How does an antibody hold a surface that mixes exposed backbone, charged side chains and a greasy stretch of helix? Backbone needs hydrogen-bond partners, charges need compensation, and nonpolar groups need a close fit. Here that surface belongs to a bacterial anti-sigma factor antagonist.

The target sequence is: MDINRTHYNRCSVVWANGRIDTNTAPDLEKAFKEVINENKANIVFDMDEVNFISSRGIWVILETQKACKREDGDFVIAQANEDIKKSLDLAGVQHFVHMYDDLIEAVGSF

The starting antibody Fv is: VH: QVQLVQSGAEVKETGESLNISCKVSGNIFSYQWISWVRQMPGNGLEWMGRILPGSSKTNYRPSFQGHVTISADKSTSTAYLQWRSLKASDTAMYYCARSDIESIGDTQDPGSLQIWGQGTMVTVSS VL: EIVMTQSPLTLPVTPGAPASISCRSSQSPSSRRASSLRDWYLQKPGQSPQLLIYLLALRESGVPDRFSGSGSGTDFTLKISRVEAEDVGVYYCMQPSSGNDFGQGTRLEIK

Numbering runs sequentially along each chain. All structures and binding outcomes are computer predictions, not measurements.

At the start, CDR-H3 of VH runs along the target's strand from Ile3 to His7. VL covers the target's helix around Ile104 and reaches its Trp15 and Asp46. Each mutant is built on, and compared with, the best design so far, called the template.

Q: Where does the mutant with VH p.Thr107Pro, VL p.Leu55Ile and VL p.Glu60Ile land relative to the template?

A: Below it, in the prediction, and with no reliable pose. In the template, VH Thr107 rests on target Asn4, VL Leu55 fits against target Tyr8 and Val107, and VL Glu60 grazes target Asn9. Isoleucine branches nearer the backbone than leucine and proline restricts a loop, so shape may be the trouble.

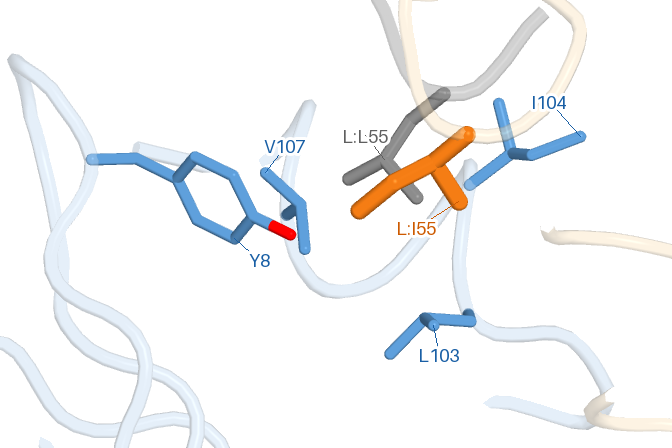
VL p.Leu55Ile near target Tyr8 and Val107, with the old side chain gray, the new one orange and target residues blue. Throughout, dashed lines are the polar contacts of just the one model drawn; the description keeps to bonds found in a majority of the models.

Q: Is the mutant with VH p.Gln114Leu, VL p.Arg33Ala and VL p.Glu60Ser expected to keep, gain or lose binding?

A: It is likely to lose a great deal, and the model cannot place it. VL Arg33 lies against target Trp15 and forms a salt bridge with target Asp46, neither of which alanine can reproduce. The other two positions only skim the target, making the arginine the leading suspect.

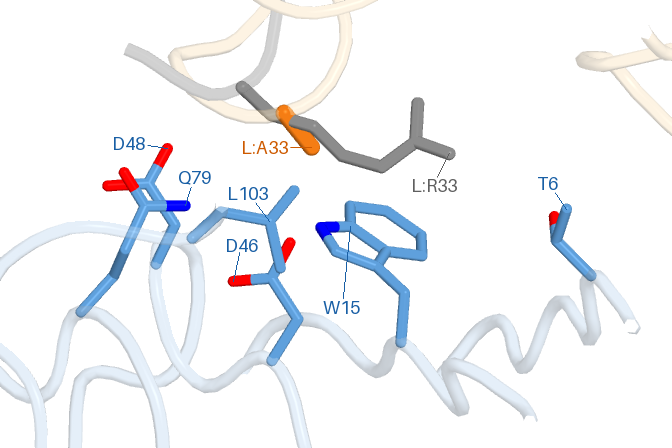
VL p.Arg33Ala beside target Trp15 and Asp46.

Q: Are VL p.Ser36Asp and p.Leu55Arg together an improvement or a regression?

A: A large predicted regression, with no dependable pose. VL Ser36 sits against target Ile104, and VL Leu55 against target Tyr8 and Val107. Both mutations bring charge to a largely nonpolar patch, where shedding water would probably be costly.

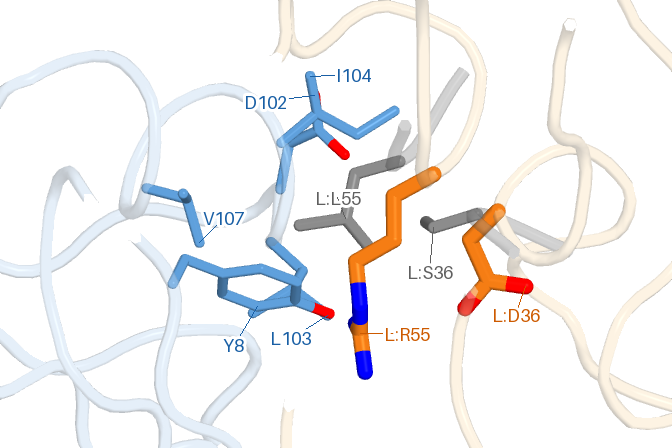
VL p.Leu55Arg and p.Ser36Asp laid onto the template's pose, near target Tyr8, Ile104 and Val107.

Q: Does VH p.Asp106Thr with VL p.Arg33His, p.Tyr54Arg and p.Leu55Asp enhance predicted affinity?

A: No, predicted affinity is greatly diminished and the placement is uncertain. VH Asp106 only brushes target Asp2, but VL Tyr54 leans on target Tyr8 and hydrogen bonds to target Arg10. An arginine there could repel that partner, while the other mutations shorten VL residue 33 and charge VL residue 55. Any of these could contribute.

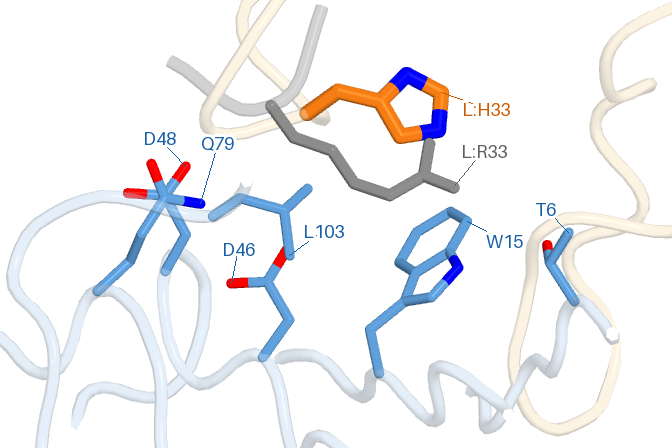
VL p.Arg33His laid onto the template's pose, near target Trp15 and Asp46.

Q: How would you describe the impact of VH p.Tyr31His and p.Ser103Asn on binding?

A: Positive, the model says, and this mutant becomes the template. VH residue 31 has no lasting target contact before or after. VH Asn103 only grazes target Asn4, where serine made a hydrogen bond, while VH Thr107 gains a hydrogen bond to target Asp2. That exchange does not clearly explain the gain.

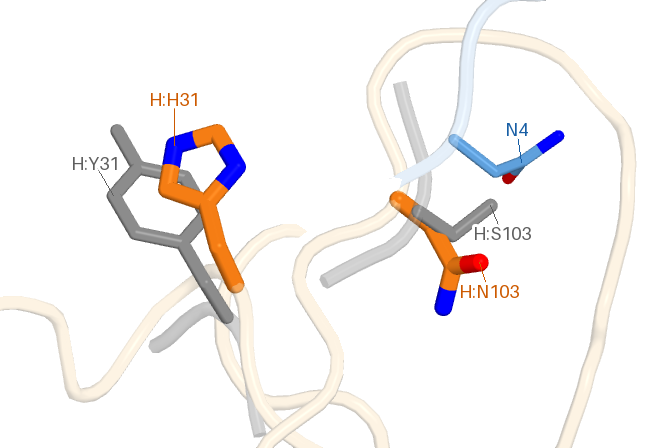
VH p.Ser103Asn and p.Tyr31His, with target Asn4.

Q: Do VH p.Leu52Gln and p.Thr107Gly damage the interface?

A: No, predicted binding holds about level, and the template stays. VH residue 52 makes no stable target contact in either form. Glycine gives up the threonine's hydrogen bond to target Asp2 and its packing on target Asn4, which suggests that these contacts are dispensable.

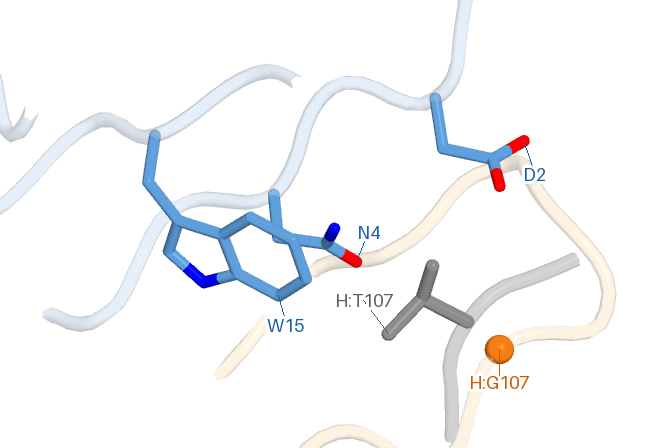
VH p.Thr107Gly near target Asp2 and Asn4.

Q: Where does the mutant with VH p.Glu102His and VL p.Arg33Gln land?

A: Far below the template in predicted binding, with no settled pose. VH Glu102 pairs its backbone with target Arg5 and forms a salt bridge to it, though it also lies near the like charge of target Glu38. Both replacements are mostly or wholly neutral, so losing the bridges to target Arg5 and Asp46 together is a plausible cause.

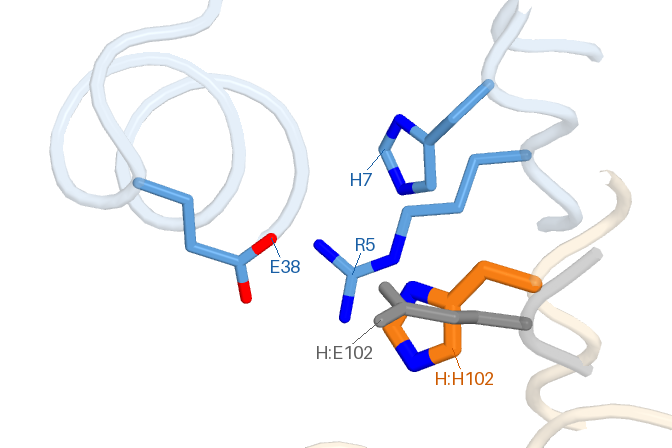
VH p.Glu102His laid onto the template's pose, near target Arg5, His7 and Glu38.

Q: Should we expect VH p.Thr107Gly with p.Pro110Tyr to keep, gain or lose binding?

A: Expect a heavy loss; no trustworthy pose emerges. The same glycine was tolerated alongside VH p.Leu52Gln, so suspicion falls on the tyrosine. VH Pro110 has no persistent target contact, but its ring may hold CDR-H3 in shape.

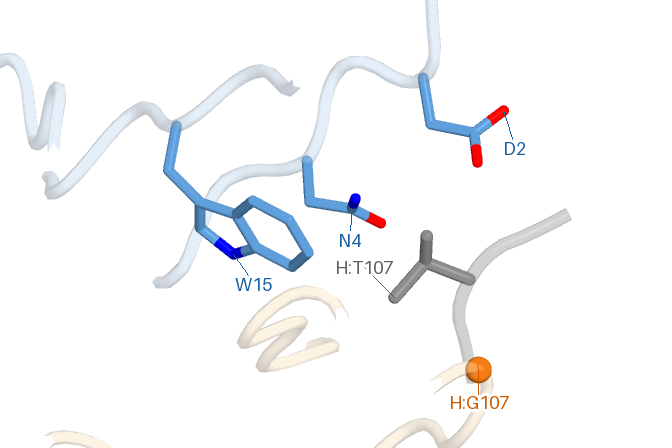
VH p.Thr107Gly laid onto the template's pose, near target Asp2, Asn4 and Trp15.

Q: Is VH p.Asn103Gly with VL p.Arg32Asp, p.Arg33Lys and p.Leu58Phe an improvement or a regression?

A: A severe predicted regression, leaving the pose in doubt. VL Arg32 forms a salt bridge with target Asp48 and hydrogen bonds to target Gln79 and the backbone of target Asp101, so aspartate would face a like charge. Phenylalanine may crowd target Ile104, Val107 and Gly108, where VL Leu58 fits. The effects of the lysine and glycine cannot be separated from these.

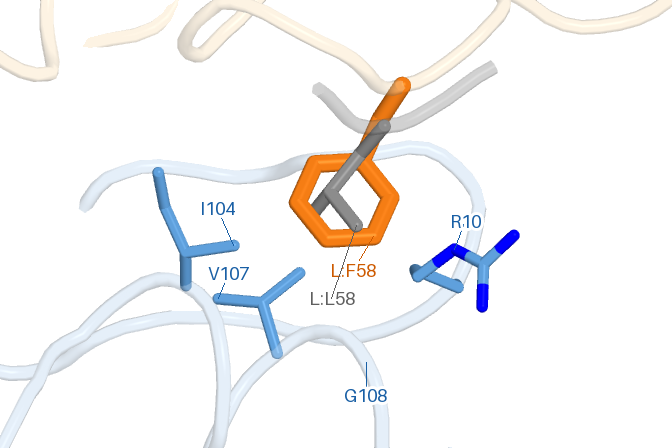
VL p.Leu58Phe near target Ile104, Val107 and Gly108.

Q: Do VH p.Ile101Ala, VH p.Ile104Ser and VL p.Arg32Ile enhance predicted affinity?

A: No, it falls sharply in the model, which finds no convincing pose. Alanine has less to offer target Thr6 than VH Ile101, and isoleucine cannot replace the polar contacts of VL Arg32. VH Ile104 bonds to target Ile3 through its backbone, which serine could in principle still do.

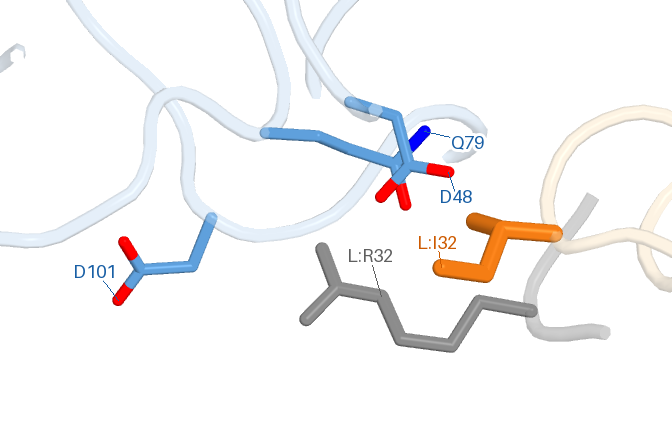
VL p.Arg32Ile near target Asp48, Gln79 and Asp101.

Q: What is the impact of VH p.Ile104Phe with VL p.Arg33Asn, p.Ser36Phe and p.Ala57Tyr?

A: Strongly negative, most likely, and the model cannot seat the mutant. VL Ser36 and Ala57 are small residues next to target Ile104, where aromatic rings may not fit. The arginine facing target Trp15 and Asp46 is also gone, so we cannot judge the VH phenylalanine alone.

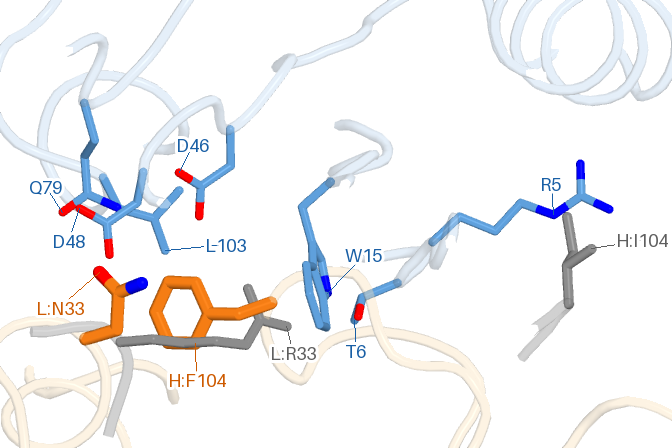
VH p.Ile104Phe and VL p.Arg33Asn laid onto the template's pose, with target Arg5, Trp15 and Asp46.

Q: Do VH p.Leu52His, p.Glu102Asp and p.Ile104Lys damage the interface?

A: No, they likely benefit binding, and this mutant is the new template. The contacts do not explain why. VH Asp102 keeps the backbone bond to target Arg5 but loses the salt bridge in this model. VH Lys104 gives up the backbone bond to target Ile3 and sits near the like charge of target Arg5. VH His52 makes no lasting contact, VH Asp100 shifts its packing from target His7 to Thr6, and VH Thr107 releases target Asp2.

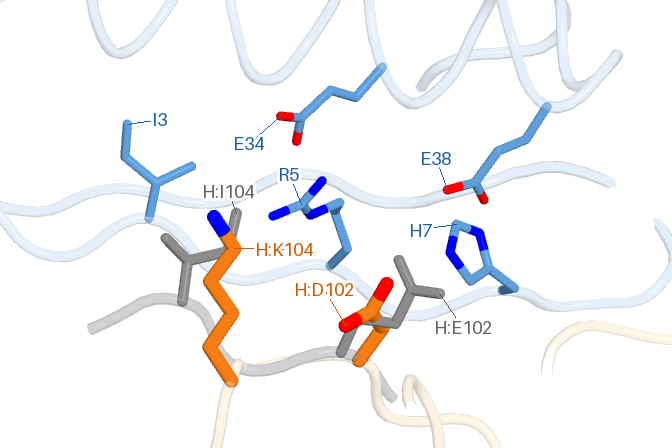
VH p.Glu102Asp and p.Ile104Lys near target Ile3, Arg5 and Glu38.

Q: Where does VH p.Asp100Asn, p.Lys104Trp and p.Thr107Val, with VL p.Arg59Thr, land relative to the template?

A: Above it in predicted binding, so all four mutations carry forward. VH Asn100 keeps the backbone pairing with target His7 and adds a hydrogen bond to that backbone, which an amide can donate and a carboxylate cannot. VH Trp104 removes the positive charge near target Arg5 while making only glancing contact, and VH Val107 stays clear of the target.

VL Thr59 hydrogen bonds through its backbone to target Asn9, where arginine merely skimmed target Arg10. VL Tyr54 also engages target Asn9 and VH Asp102 bonds to target His7, although VL Arg32 lets go of target Asp101. Better polar pairing and less repulsion may both help, but no single mutation earns the credit.

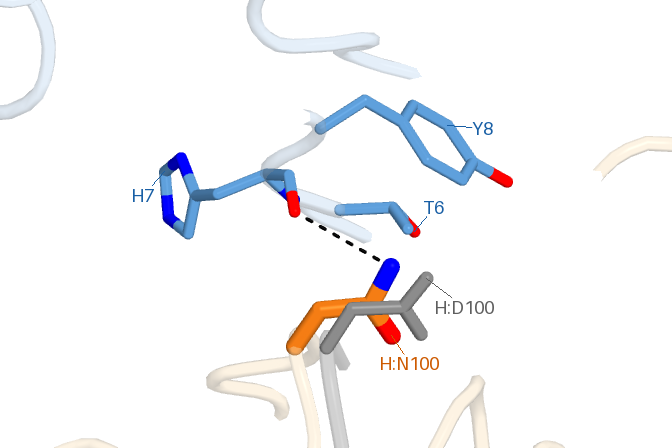
VH p.Asp100Asn near target Thr6, His7 and Tyr8.

Q: Is the mutant with VH p.Gln114Glu and VL p.Leu58Ile expected to keep, gain or lose binding?

A: It is likely to lose binding. In this template, VH Gln114 hydrogen bonds to the backbone of target His7; glutamate, lacking the amide donor, only brushes that residue. VL Ile58 still meets target Ile104 and Val107 but trades Gly108 for Arg10. VL Tyr54 and Thr59 both lose target Asn9, suggesting that small changes can unsettle the neighbouring network.

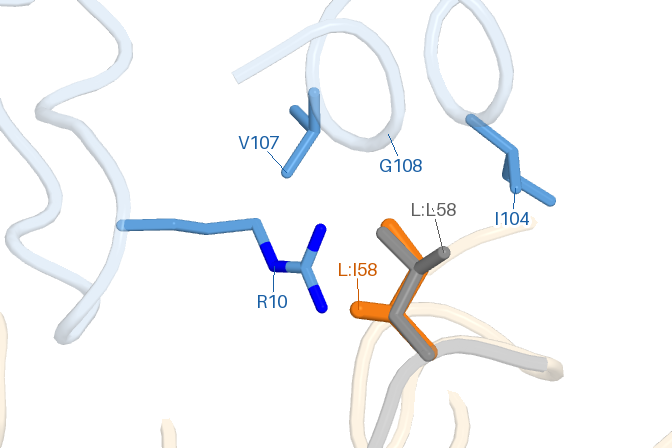
VL p.Leu58Ile near target Arg10, Ile104, Val107 and Gly108.

Q: Are VH p.Asn100Ser, VH p.Ile101Leu and VL p.Leu58Arg an improvement or a regression?

A: A large predicted regression, without a credible pose. Serine may be too short to match the contacts of VH Asn100 with target His7, and leucine changes the shape offered to target Thr6. Arginine brings charge to the nonpolar helix, close to target Arg10.

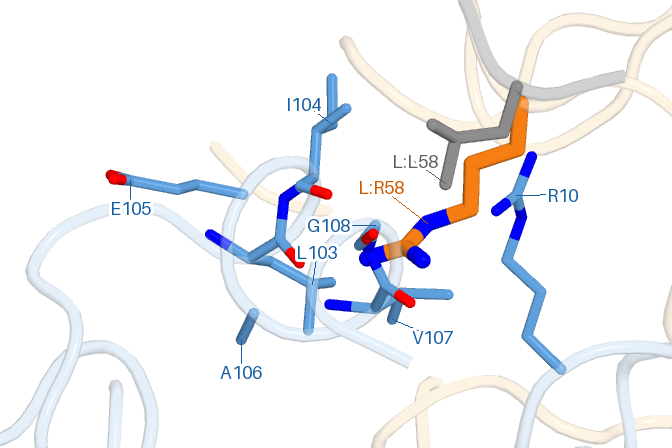
VL p.Leu58Arg laid onto the template's pose, near target Arg10, Ile104 and Val107.

The best design carries VH p.Tyr31His, p.Leu52His, p.Asp100Asn, p.Glu102Asp, p.Ser103Asn, p.Ile104Trp and p.Thr107Val, plus VL p.Arg59Thr. Its predicted binding is far better than the start's, though the modelled interface is only moderately certain.

Its sequence is: VH: QVQLVQSGAEVKETGESLNISCKVSGNIFSHQWISWVRQMPGNGLEWMGRIHPGSSKTNYRPSFQGHVTISADKSTSTAYLQWRSLKASDTAMYYCARSNIDNWGDVQDPGSLQIWGQGTMVTVSS VL: EIVMTQSPLTLPVTPGAPASISCRSSQSPSSRRASSLRDWYLQKPGQSPQLLIYLLALTESGVPDRFSGSGSGTDFTLKISRVEAEDVGVYYCMQPSSGNDFGQGTRLEIK

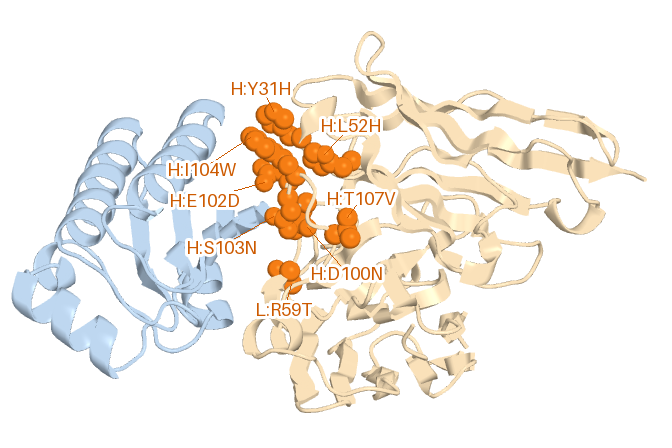
The final complex, with the target pale blue, the binder pale orange and side chains that differ from the start as orange spheres.

So what does this target want? Along its strand, the predictions favor backbone pairing supported by polar side chains: amides at VH 100 and 114 for target His7, an amide at VH 103 for target Asn4, and an acid at VH 102, which bridges to target Arg5 in the final model. VH Ile101 covers target Thr6, while VH 104 and 107 accept more than one kind of side chain.

On VL, they favor arginines at 32 and 33, facing target Asp48 and Trp15, leucines at 55, 56 and 58 against the target's helix, and a small residue at 36. VL Tyr54, Thr59, Glu60 and Ser61 gather around target Asn9.

The predictions argue against charge or extra bulk on the helix patch, exchanging VL Leu55 or Leu58 even for isoleucine, and replacing either VL arginine or VH Pro110. Because every mutant combines mutations, each of these preferences remains an inference.